The target was tRNA dimethylallyltransferase.

Target sequence: MQDDYTQQIHLICGSTGAGKTTYARELANKIGGVVFSIDEWMVSLFGEDAPESLSPAWIFPRVHRCEAQMWATALQLGRLGIPSILDFGFQRHEHRQRYAAFAKQAQLTIRLHVLDVDASVRWKRIEARNKEKGDTFHMEITRGMFDYIETTWELPGDDELVRTEQLPSN

Starting minibinder: PRRRRRRMSEKQRKAFAKFWREFDEQEKEAEKNDNDGPRQGLLIFFTSTFENFDGEEFEEVLREYFGE

The two are predicted to dock like this:
């Protein structure tokens, strides 16, 4: 049983292969919080209804609505003293700043968790996953896909850091 | 919303087009076998990796690189 939780909102950020989902789950167990995963909500709410030809124009408005509803729920939990862990990708500085502003406006405390795993380590993890193709395998993440995703990754600056959790490379 | 959104650089636009081409190739192959794995993978990776709430810029890139 966790004894003390000082922050109400927890943002999990890290690039692909950093282990965000595992970290978020473990954090929730440790602090008695609730995880909100954008990936899980999108699949659960819209996966079966997705058009045959997926497009950014279909995807992004739904991501926005999911995030809005998850935030509204996190606000209610915060008023009840229950921490929320937001697993929204948080690749970009602007996205993280938006939620920091939301938390400030709601007078909720916030913590950013940074999984700064070396790219070579993350790529090895992705290669292993591509080869295993376990029961939950969806698609191969090619080197080209990984390289693009890396262009979107913006490591948090000092002005964003409240307290960070970094996993050691290799 | 009056916040200025950062636009993709030309390098980023080209990289996104390449990402989409590789997804599209996997999706077409999976469709032949009635496998929706790549579509679900796109939802998982795209939503957690690409945070552009209007999607318009990505649609412009797709039209530019793949045509109508």
């Amino acid at each position: 049983m966790q004894d003390d939780y000082t922050q109400q909102i927890h943002l999990i950020c890290g690039s692909t292969g950093a282990g965000k989902t595992t970290y978020a789950r473990e954090l929730a167990n440790k602090i008695g919080g609730v995880v909100f995963s954008i990936d899980e909500w999108m699949v659960s709410l819209f996966g079966e209804d997705a058009p045959e030809s997926l497009s950014p124009a279909w995807i992004f408005p739904r991501v926005h609505r999911c995030e809005a509803q998850m935030w509204a729920t996190a606000l209610q939990l915060g008023r009840l003293g229950i921490p929320s862990i937001l697993d929204f990708g948080f690749q970009r500085h602007e996205h993280r700043q938006r939620y920091a502003a939301f938390a400030k406006q709601a007078q909720l405390t916030i913590r950013l968790h940074v999984l700064d795993v070396d790219a070579s380590v993350r790529w090895k993890r992705i290669e292993a996953r591509n080869k295993e193709k376990g029961d939950t395998f969806h698609m191969e993440i090619t080197r080209g896909m990984f390289d693009y995703i890396e262009t979107t990754w913006e490591l948090p600056g000092d002005d964003e850091l409240v307290r960070t959790e970094q996993l050691p490379s290799n | 919303p009056r916040r200025r959104r950062r636009r993709m650089s030309e390098k980023q636009r080209k990289a996104f087009a390449k990402f989409w081409r590789e997804f599209d190739e996997q999706e077409k192959e999976a469709e032949k076998n009635d496998n929706d794995g790549p579509r679900q993978g796109l939802l998982i990776f795209f939503t957690s990796t690409f945070e552009n709430f209007d999607g318009e810029e990505f649609e412009e890139v797709l039209r530019e690189y793949f045509g109508e």

All structures and effects here came from a model's prediction and assessment of the interface, not from measurement.

The first variant paired p.Arg39Gly with p.Phe45Leu in the binder's second helix and was predicted to be deleterious. Arg39 had only grazed the target, whereas Phe45 had rested against target Met139 and Ile141. The variant could not be placed reliably, so lost hydrophobic bulk and a helix loosened by glycine were only possible explanations.

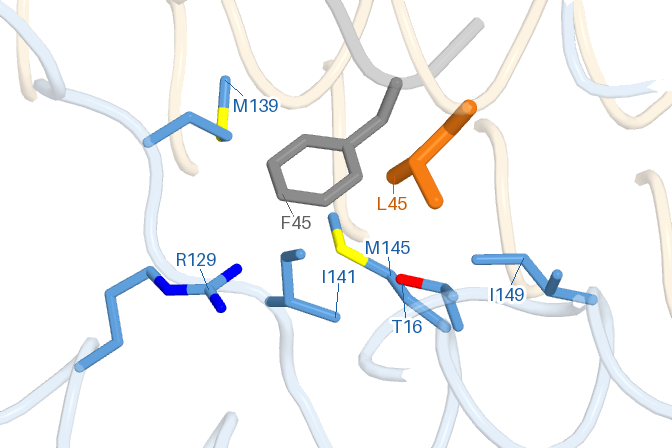
The p.Phe45Leu site with target Met139, Ile141, Met145 and Ile149, showing the old side chain in gray, the new one in orange and target residues in blue. In every panel, a dashed line is a polar contact in that particular model; the text follows the consensus of the predictions, so the two can differ.

Combining p.Ala15Leu, p.Gly37Lys, p.Thr47Ser and p.Glu51Asp was predicted to be beneficial. In the first helix, the larger Leu15 reached target Asp147 as well as Tyr148. In the second, Lys37 settled against target His138, while Ser47 stayed on Met42 but lost threonine's hydrogen bond to Asp39. In the following loop, Asp51 traded salt bridges with target Arg92 and Arg98 for a hydrogen bond to His95. The added packing may have outweighed the polar losses, and all four mutations entered the baseline.

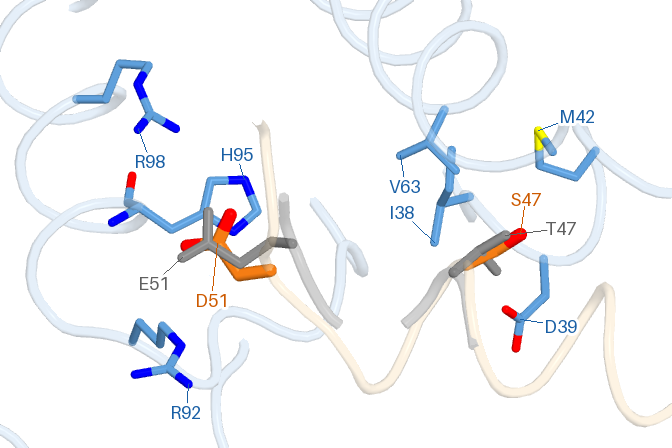
The p.Glu51Asp and p.Thr47Ser sites with target Asp39, Met42, Arg92, His95 and Arg98.

Next came p.Arg2Pro, p.Leu15Met and p.Phe46Met, also predicted to be beneficial and carried forward. Binder position 2 made no lasting contact before or after. Met15 extended its patch to target Thr151, and Met46 in the second helix kept phenylalanine's contacts with target Pro56, Ile59 and Phe60. Flexible methionine may have fitted these surfaces more comfortably.

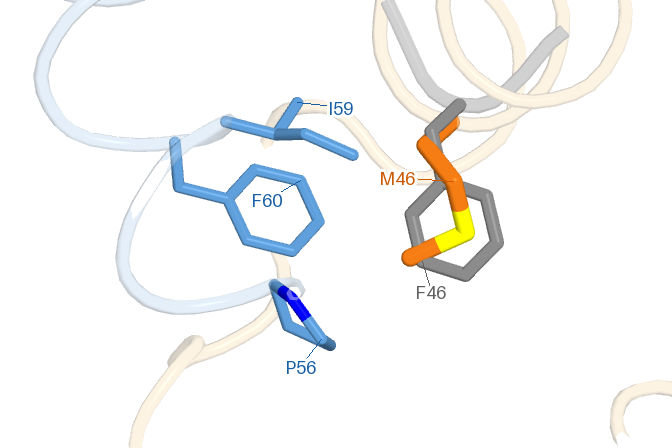
The p.Phe46Met site with target Pro56, Ile59 and Phe60.

The prediction for p.Phe23Tyr with p.Phe53Ile was neutral, leaving the baseline unchanged. Tyr23 in the first helix sat more firmly on target Met139, while position 53 in the third helix remained at the fringe. Elsewhere, binder Trp20 lost target Leu54 and Pro56, so gains and losses may have cancelled.

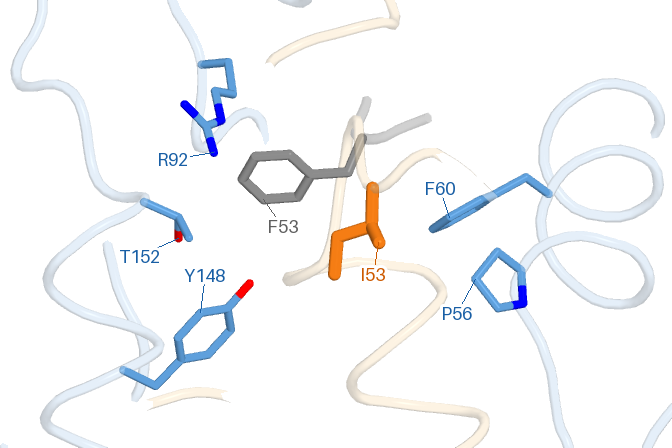
The p.Phe53Ile site with target Pro56, Phe60 and Tyr148.

A variant carrying p.Glu22Thr, p.Asp51Leu and p.Gly55Met was predicted to be deleterious. Leu51 met target Val63 and His95, and Met55 in the third helix covered target Pro56, Ala57 and Phe60. However, Thr22 in the first helix lacked glutamate's hydrogen bond to target Thr142, and binder Trp20 and Phe50 lost their contacts with Pro56 and Phe60, respectively. The new hydrophobic groups may have displaced useful packing.

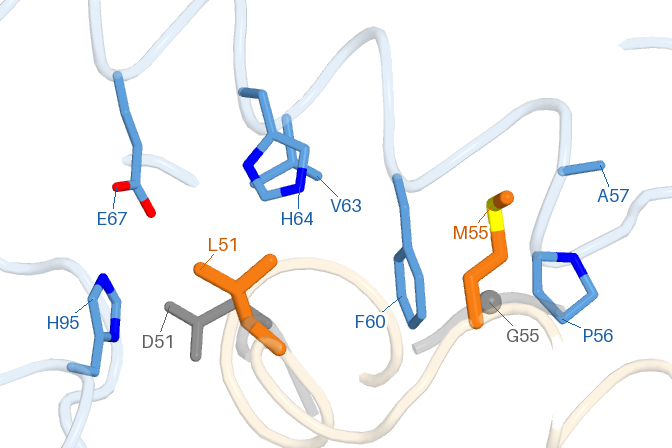
The p.Asp51Leu and p.Gly55Met sites with target Pro56, Ala57, Phe60, Val63 and His95.

Two mutations in the second helix, p.Pro38Leu and p.Ile44Arg, were together predicted to be beneficial. Leu38 lay against target Met139, which proline had only brushed. Arg44 gave up target His138, retained Asp39 and Val43, and formed a salt bridge with Glu40. Arginine plausibly suited this acidic patch because its long stem could pack while its tip supplied positive charge. Both joined the baseline.

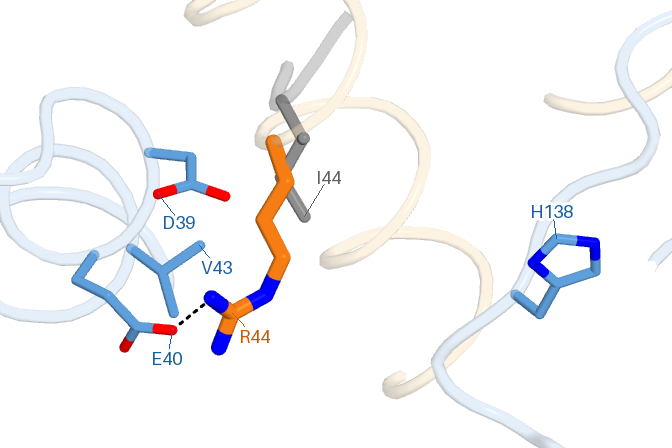
The p.Ile44Arg site with target Asp39, Glu40, Val43 and His138.

Introducing p.Leu43Pro and p.Phe58Met had a strongly deleterious predicted effect. Leu43 had touched target Met42, Val43 and Leu54, but Pro43 met only Asp39, and the binder shifted on the target. Met58 in the third helix retained target Pro56 and Phe60. Proline cannot donate a backbone hydrogen bond, making distortion of the second helix a likely contributor.

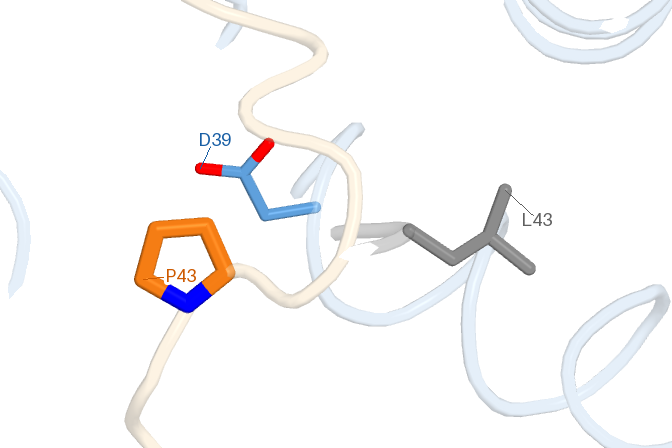
The p.Leu43Pro site with target Asp39, with the old binder overlaid on the new pose.

Together, p.Gln12His, p.Phe16Trp and p.Glu22Asn were predicted to be strongly deleterious. Along the first helix, Gln12 and Glu22 had formed hydrogen bonds to target Thr151 and Thr142, respectively, with Phe16 lying on Tyr148 between them. No trustworthy arrangement emerged for the variant, so the damage could not be traced to any one contact.

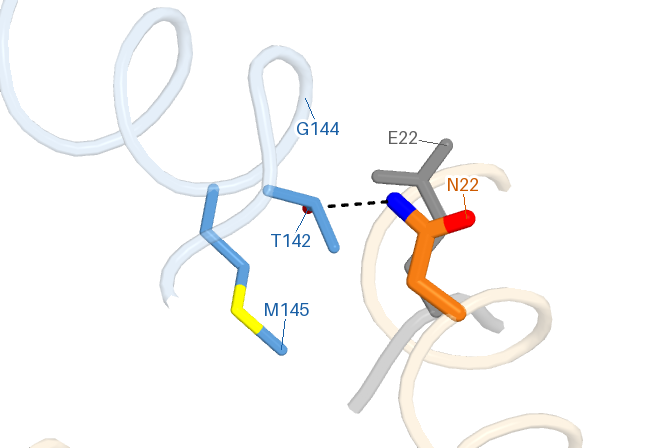
The p.Glu22Asn site with target Thr142, Gly144 and Met145.

The reversion p.Leu38Pro, paired with p.Phe58Trp, was also strongly deleterious in the prediction. Pro38 largely let go of target Met139, while Trp58 touched the same Pro56 and Phe60 as before. Binder Phe19 lost target Tyr148 and Ile149. Either the missing leucine or the bulkier ring could have unsettled the fit.

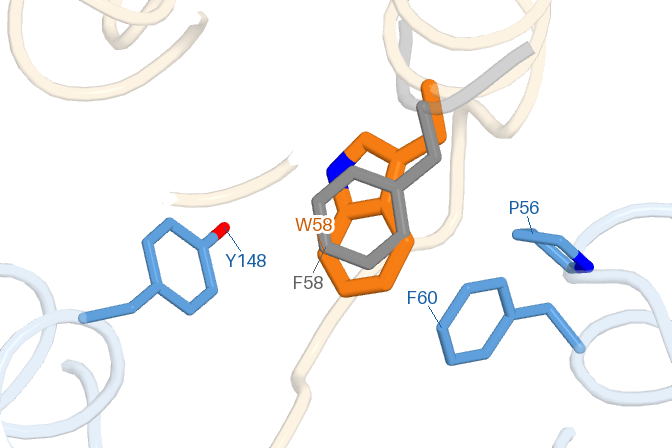
The p.Phe58Trp site with target Pro56, Phe60 and Tyr148.

For p.Gln26Lys, p.Glu31Arg, p.Phe45Trp and p.Leu62Phe, the predicted effect was strongly deleterious. In the first helix, Arg31 replaced an unfavorable charge pairing with target Glu52 by hydrogen bonds to that loop's backbone, but Lys26 lost glutamine's bond to the backbone of target Glu140. Trp45 gained a hydrogen bond to target Thr16 while leaving Met139, and Phe62 in the third helix stayed on target Pro56. The new bonds apparently did not compensate for what was disturbed.

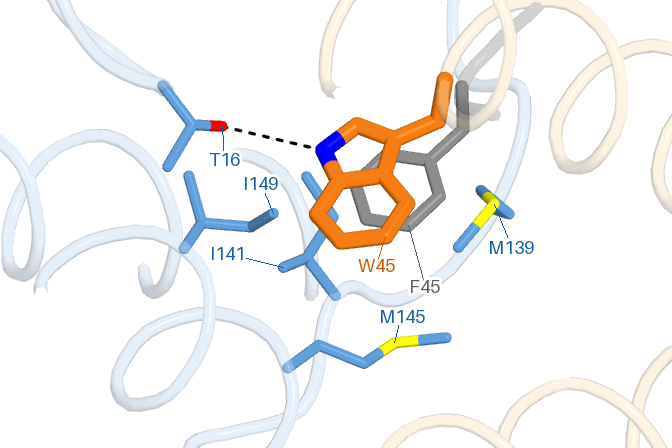
The p.Phe45Trp site with target Thr16, Met139, Ile141, Met145 and Ile149.

The combination of p.Glu27Asp, p.Phe45Ile and p.Met46Tyr was predicted to be deleterious. Asp27 in the first helix kept a hydrogen bond to the backbone of target Leu54 but no longer reached Ser53. Ile45 retained phenylalanine's partners, Tyr46 added target Pro56, and binder Leu43 slipped off Leu54. These modest changes did not clearly explain the result.

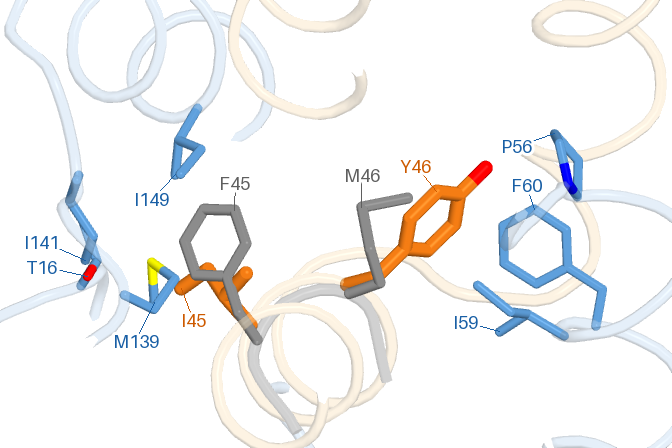
The p.Phe45Ile and p.Met46Tyr sites with target Pro56, Ile59, Phe60, Met139, Ile141 and Ile149.

A deleterious effect was likewise predicted for p.Trp20Tyr with p.Asp51Met. Trp20 in the first helix had covered target Ser55 and Pro56, whereas the smaller tyrosine merely skimmed Leu54. Asp51, which in this baseline bonded to the backbone of target Phe90 and Gln91, gave way to a methionine touching only Val63. Both the reduced ring surface and the lost hydrogen bonds may have mattered.

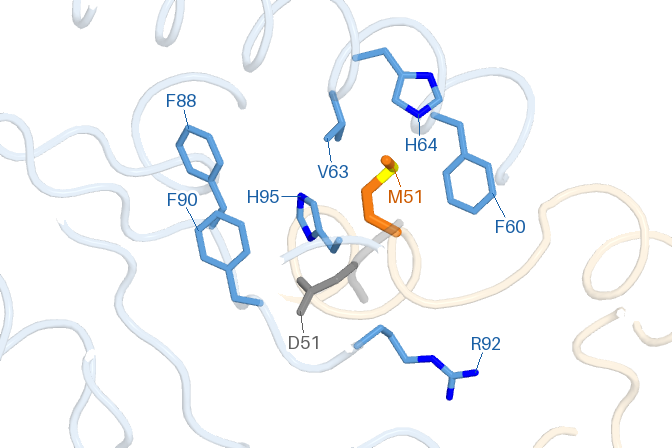
The p.Asp51Met site with target Val63, Phe90, Arg92 and His95.

The variant with p.Glu31Leu, p.Lys37Leu, p.Gly41Leu and p.Phe53Trp was predicted to be strongly deleterious. Glu31 had sat against target Glu52, and the other three had made only glancing contacts. Larger side chains at binder positions 41 and 53 might have caused crowding, but the modelled complex was too uncertain to tell.

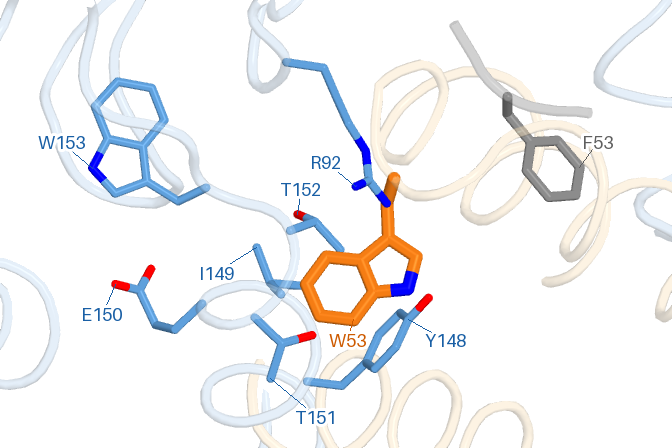
The p.Phe53Trp site with target Arg92, Tyr148 and Thr152, with the variant overlaid on the earlier design's pose.

Making p.Glu22Gln, p.Arg44His and p.Phe45Ala together gave a strongly deleterious prediction. The original side chains had supplied, in order, a hydrogen bond to target Thr142, a salt bridge to Glu40, and packing against Met139, Ile141 and Ile149. The variant found no dependable placement, perhaps because it shed two charges and a large hydrophobic anchor at once.

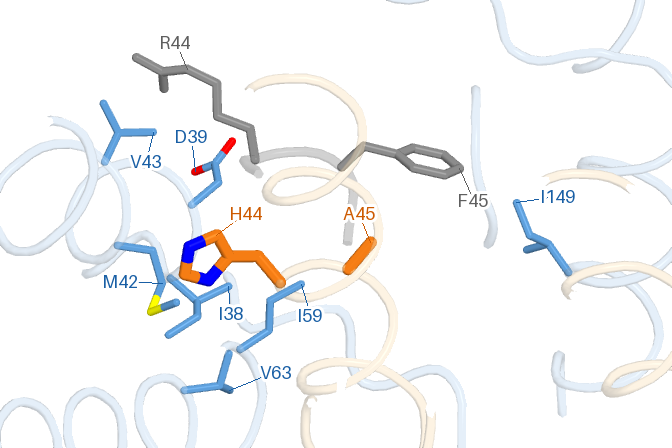
The p.Arg44His and p.Phe45Ala sites with target Asp39, Val43 and Ile149, with the variant overlaid on the earlier design's pose.

The pair p.Arg3Tyr and p.Glu22Asp was predicted to be beneficial and became part of the baseline. Near the binder's N terminus, Arg3 had lacked a stable partner, but Tyr3 lay against target His93, Glu94 and Gln97 and formed a hydrogen bond to Asp159. Nearby, binder Arg5 gained a salt bridge to Glu94. Asp22 preserved the bond to target Thr142 and added contact with Met145. The gain could have come from the anchored tail, the shorter acid or both.

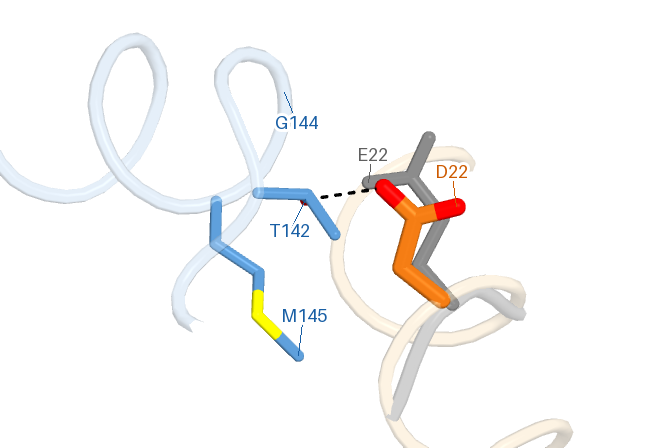
The p.Glu22Asp site with target Thr142, Gly144 and Met145.

When p.Phe23Tyr was combined with p.Gln40Ala, the prediction was strongly deleterious. The ring at position 23 moved from target Leu54 and Met145 to Met139, and Ala40 in the second helix scarcely reached glutamine's partner, target Val43. The binder's tail also lost its bonds to Asp159 and Glu94. Since Tyr23 had earlier appeared in a neutral variant, the loss of Gln40 or the changed background may have been responsible.

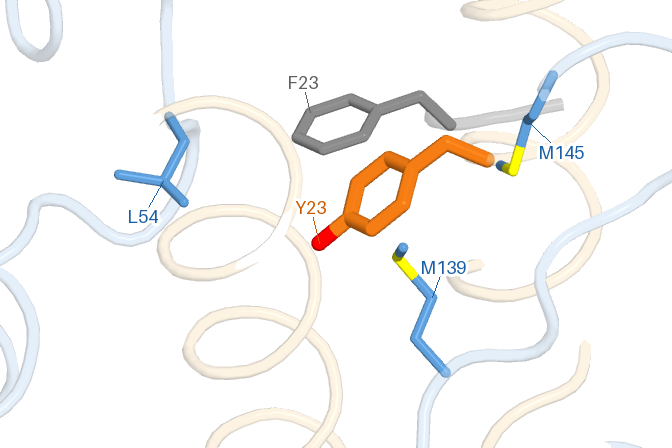
The p.Phe23Tyr site with target Leu54, Met139 and Met145.

Pairing p.Thr49Gln with p.Asn52Val was predicted to be deleterious. Gln49, at the end of the second helix, kept target Ile149 and added a hydrogen bond to Gln91. Val52, at the start of the third, left target His64 for Gln91 and Thr152 and made a backbone hydrogen bond to Tyr148. These local gains did not explain the outcome, though binder Tyr3 losing target His93 and Asp159 may have contributed.

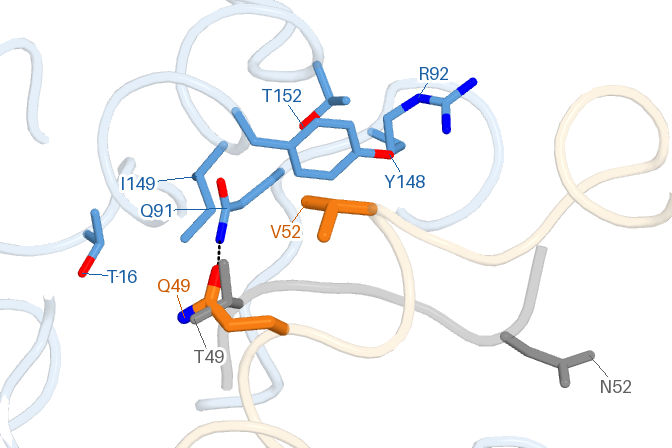
The p.Asn52Val and p.Thr49Gln sites with target Gln91, Tyr148, Ile149 and Thr152, with the old binder overlaid on the new pose.

The best design therefore carried p.Arg2Pro, p.Arg3Tyr, p.Ala15Met, p.Glu22Asp, p.Gly37Lys, p.Pro38Leu, p.Ile44Arg, p.Phe46Met, p.Thr47Ser and p.Glu51Asp. Relative to the start, this set was predicted to be strongly beneficial, and its interface was modelled with confidence.

Final sequence: PPYRRRRMSEKQRKMFAKFWRDFDEQEKEAEKNDNDKLRQGLLRFMSSTFDNFDGEEFEEVLREYFGE

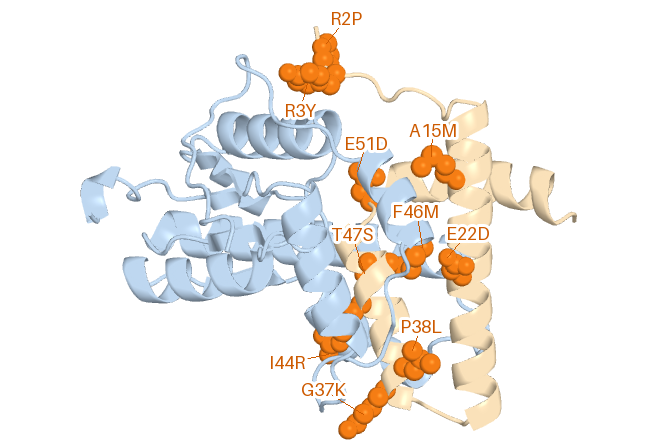
The whole final complex, with the target in pale blue, the binder in pale orange and side chains that differ from the start as orange spheres.

Overall, the predictions favored hydrophobic coverage of two target surfaces. Binder Met15, Phe16, Phe19, Leu38 and Phe45 covered the stretch from target Met139 to Thr151, while binder Trp20, Leu43, Met46 and Phe58 covered target Leu54, Pro56, Ile59 and Phe60. Binder Phe23 and Phe50 bridged the two. Shape seemed to matter: the favored design had flexible methionines at 15 and 46, and every variant replacing Phe45 or Phe58, whether with something larger or smaller, was predicted to be deleterious.

Around that core, the predictions favored binders with an acid at 22 facing target Thr142, glutamines at 12 and 26 for hydrogen bonding, arginine at 44 beside target Asp39 and Glu40, aspartate at 51 near target His95, and tyrosine at 3 to engage the tail. They disfavored variants with proline at 38 or 43, a hydrophobic residue at 51, an uncharged one at 22, or smaller side chains at 20 and 40. Because every variant combined mutations, each of these single-position preferences remained an inference.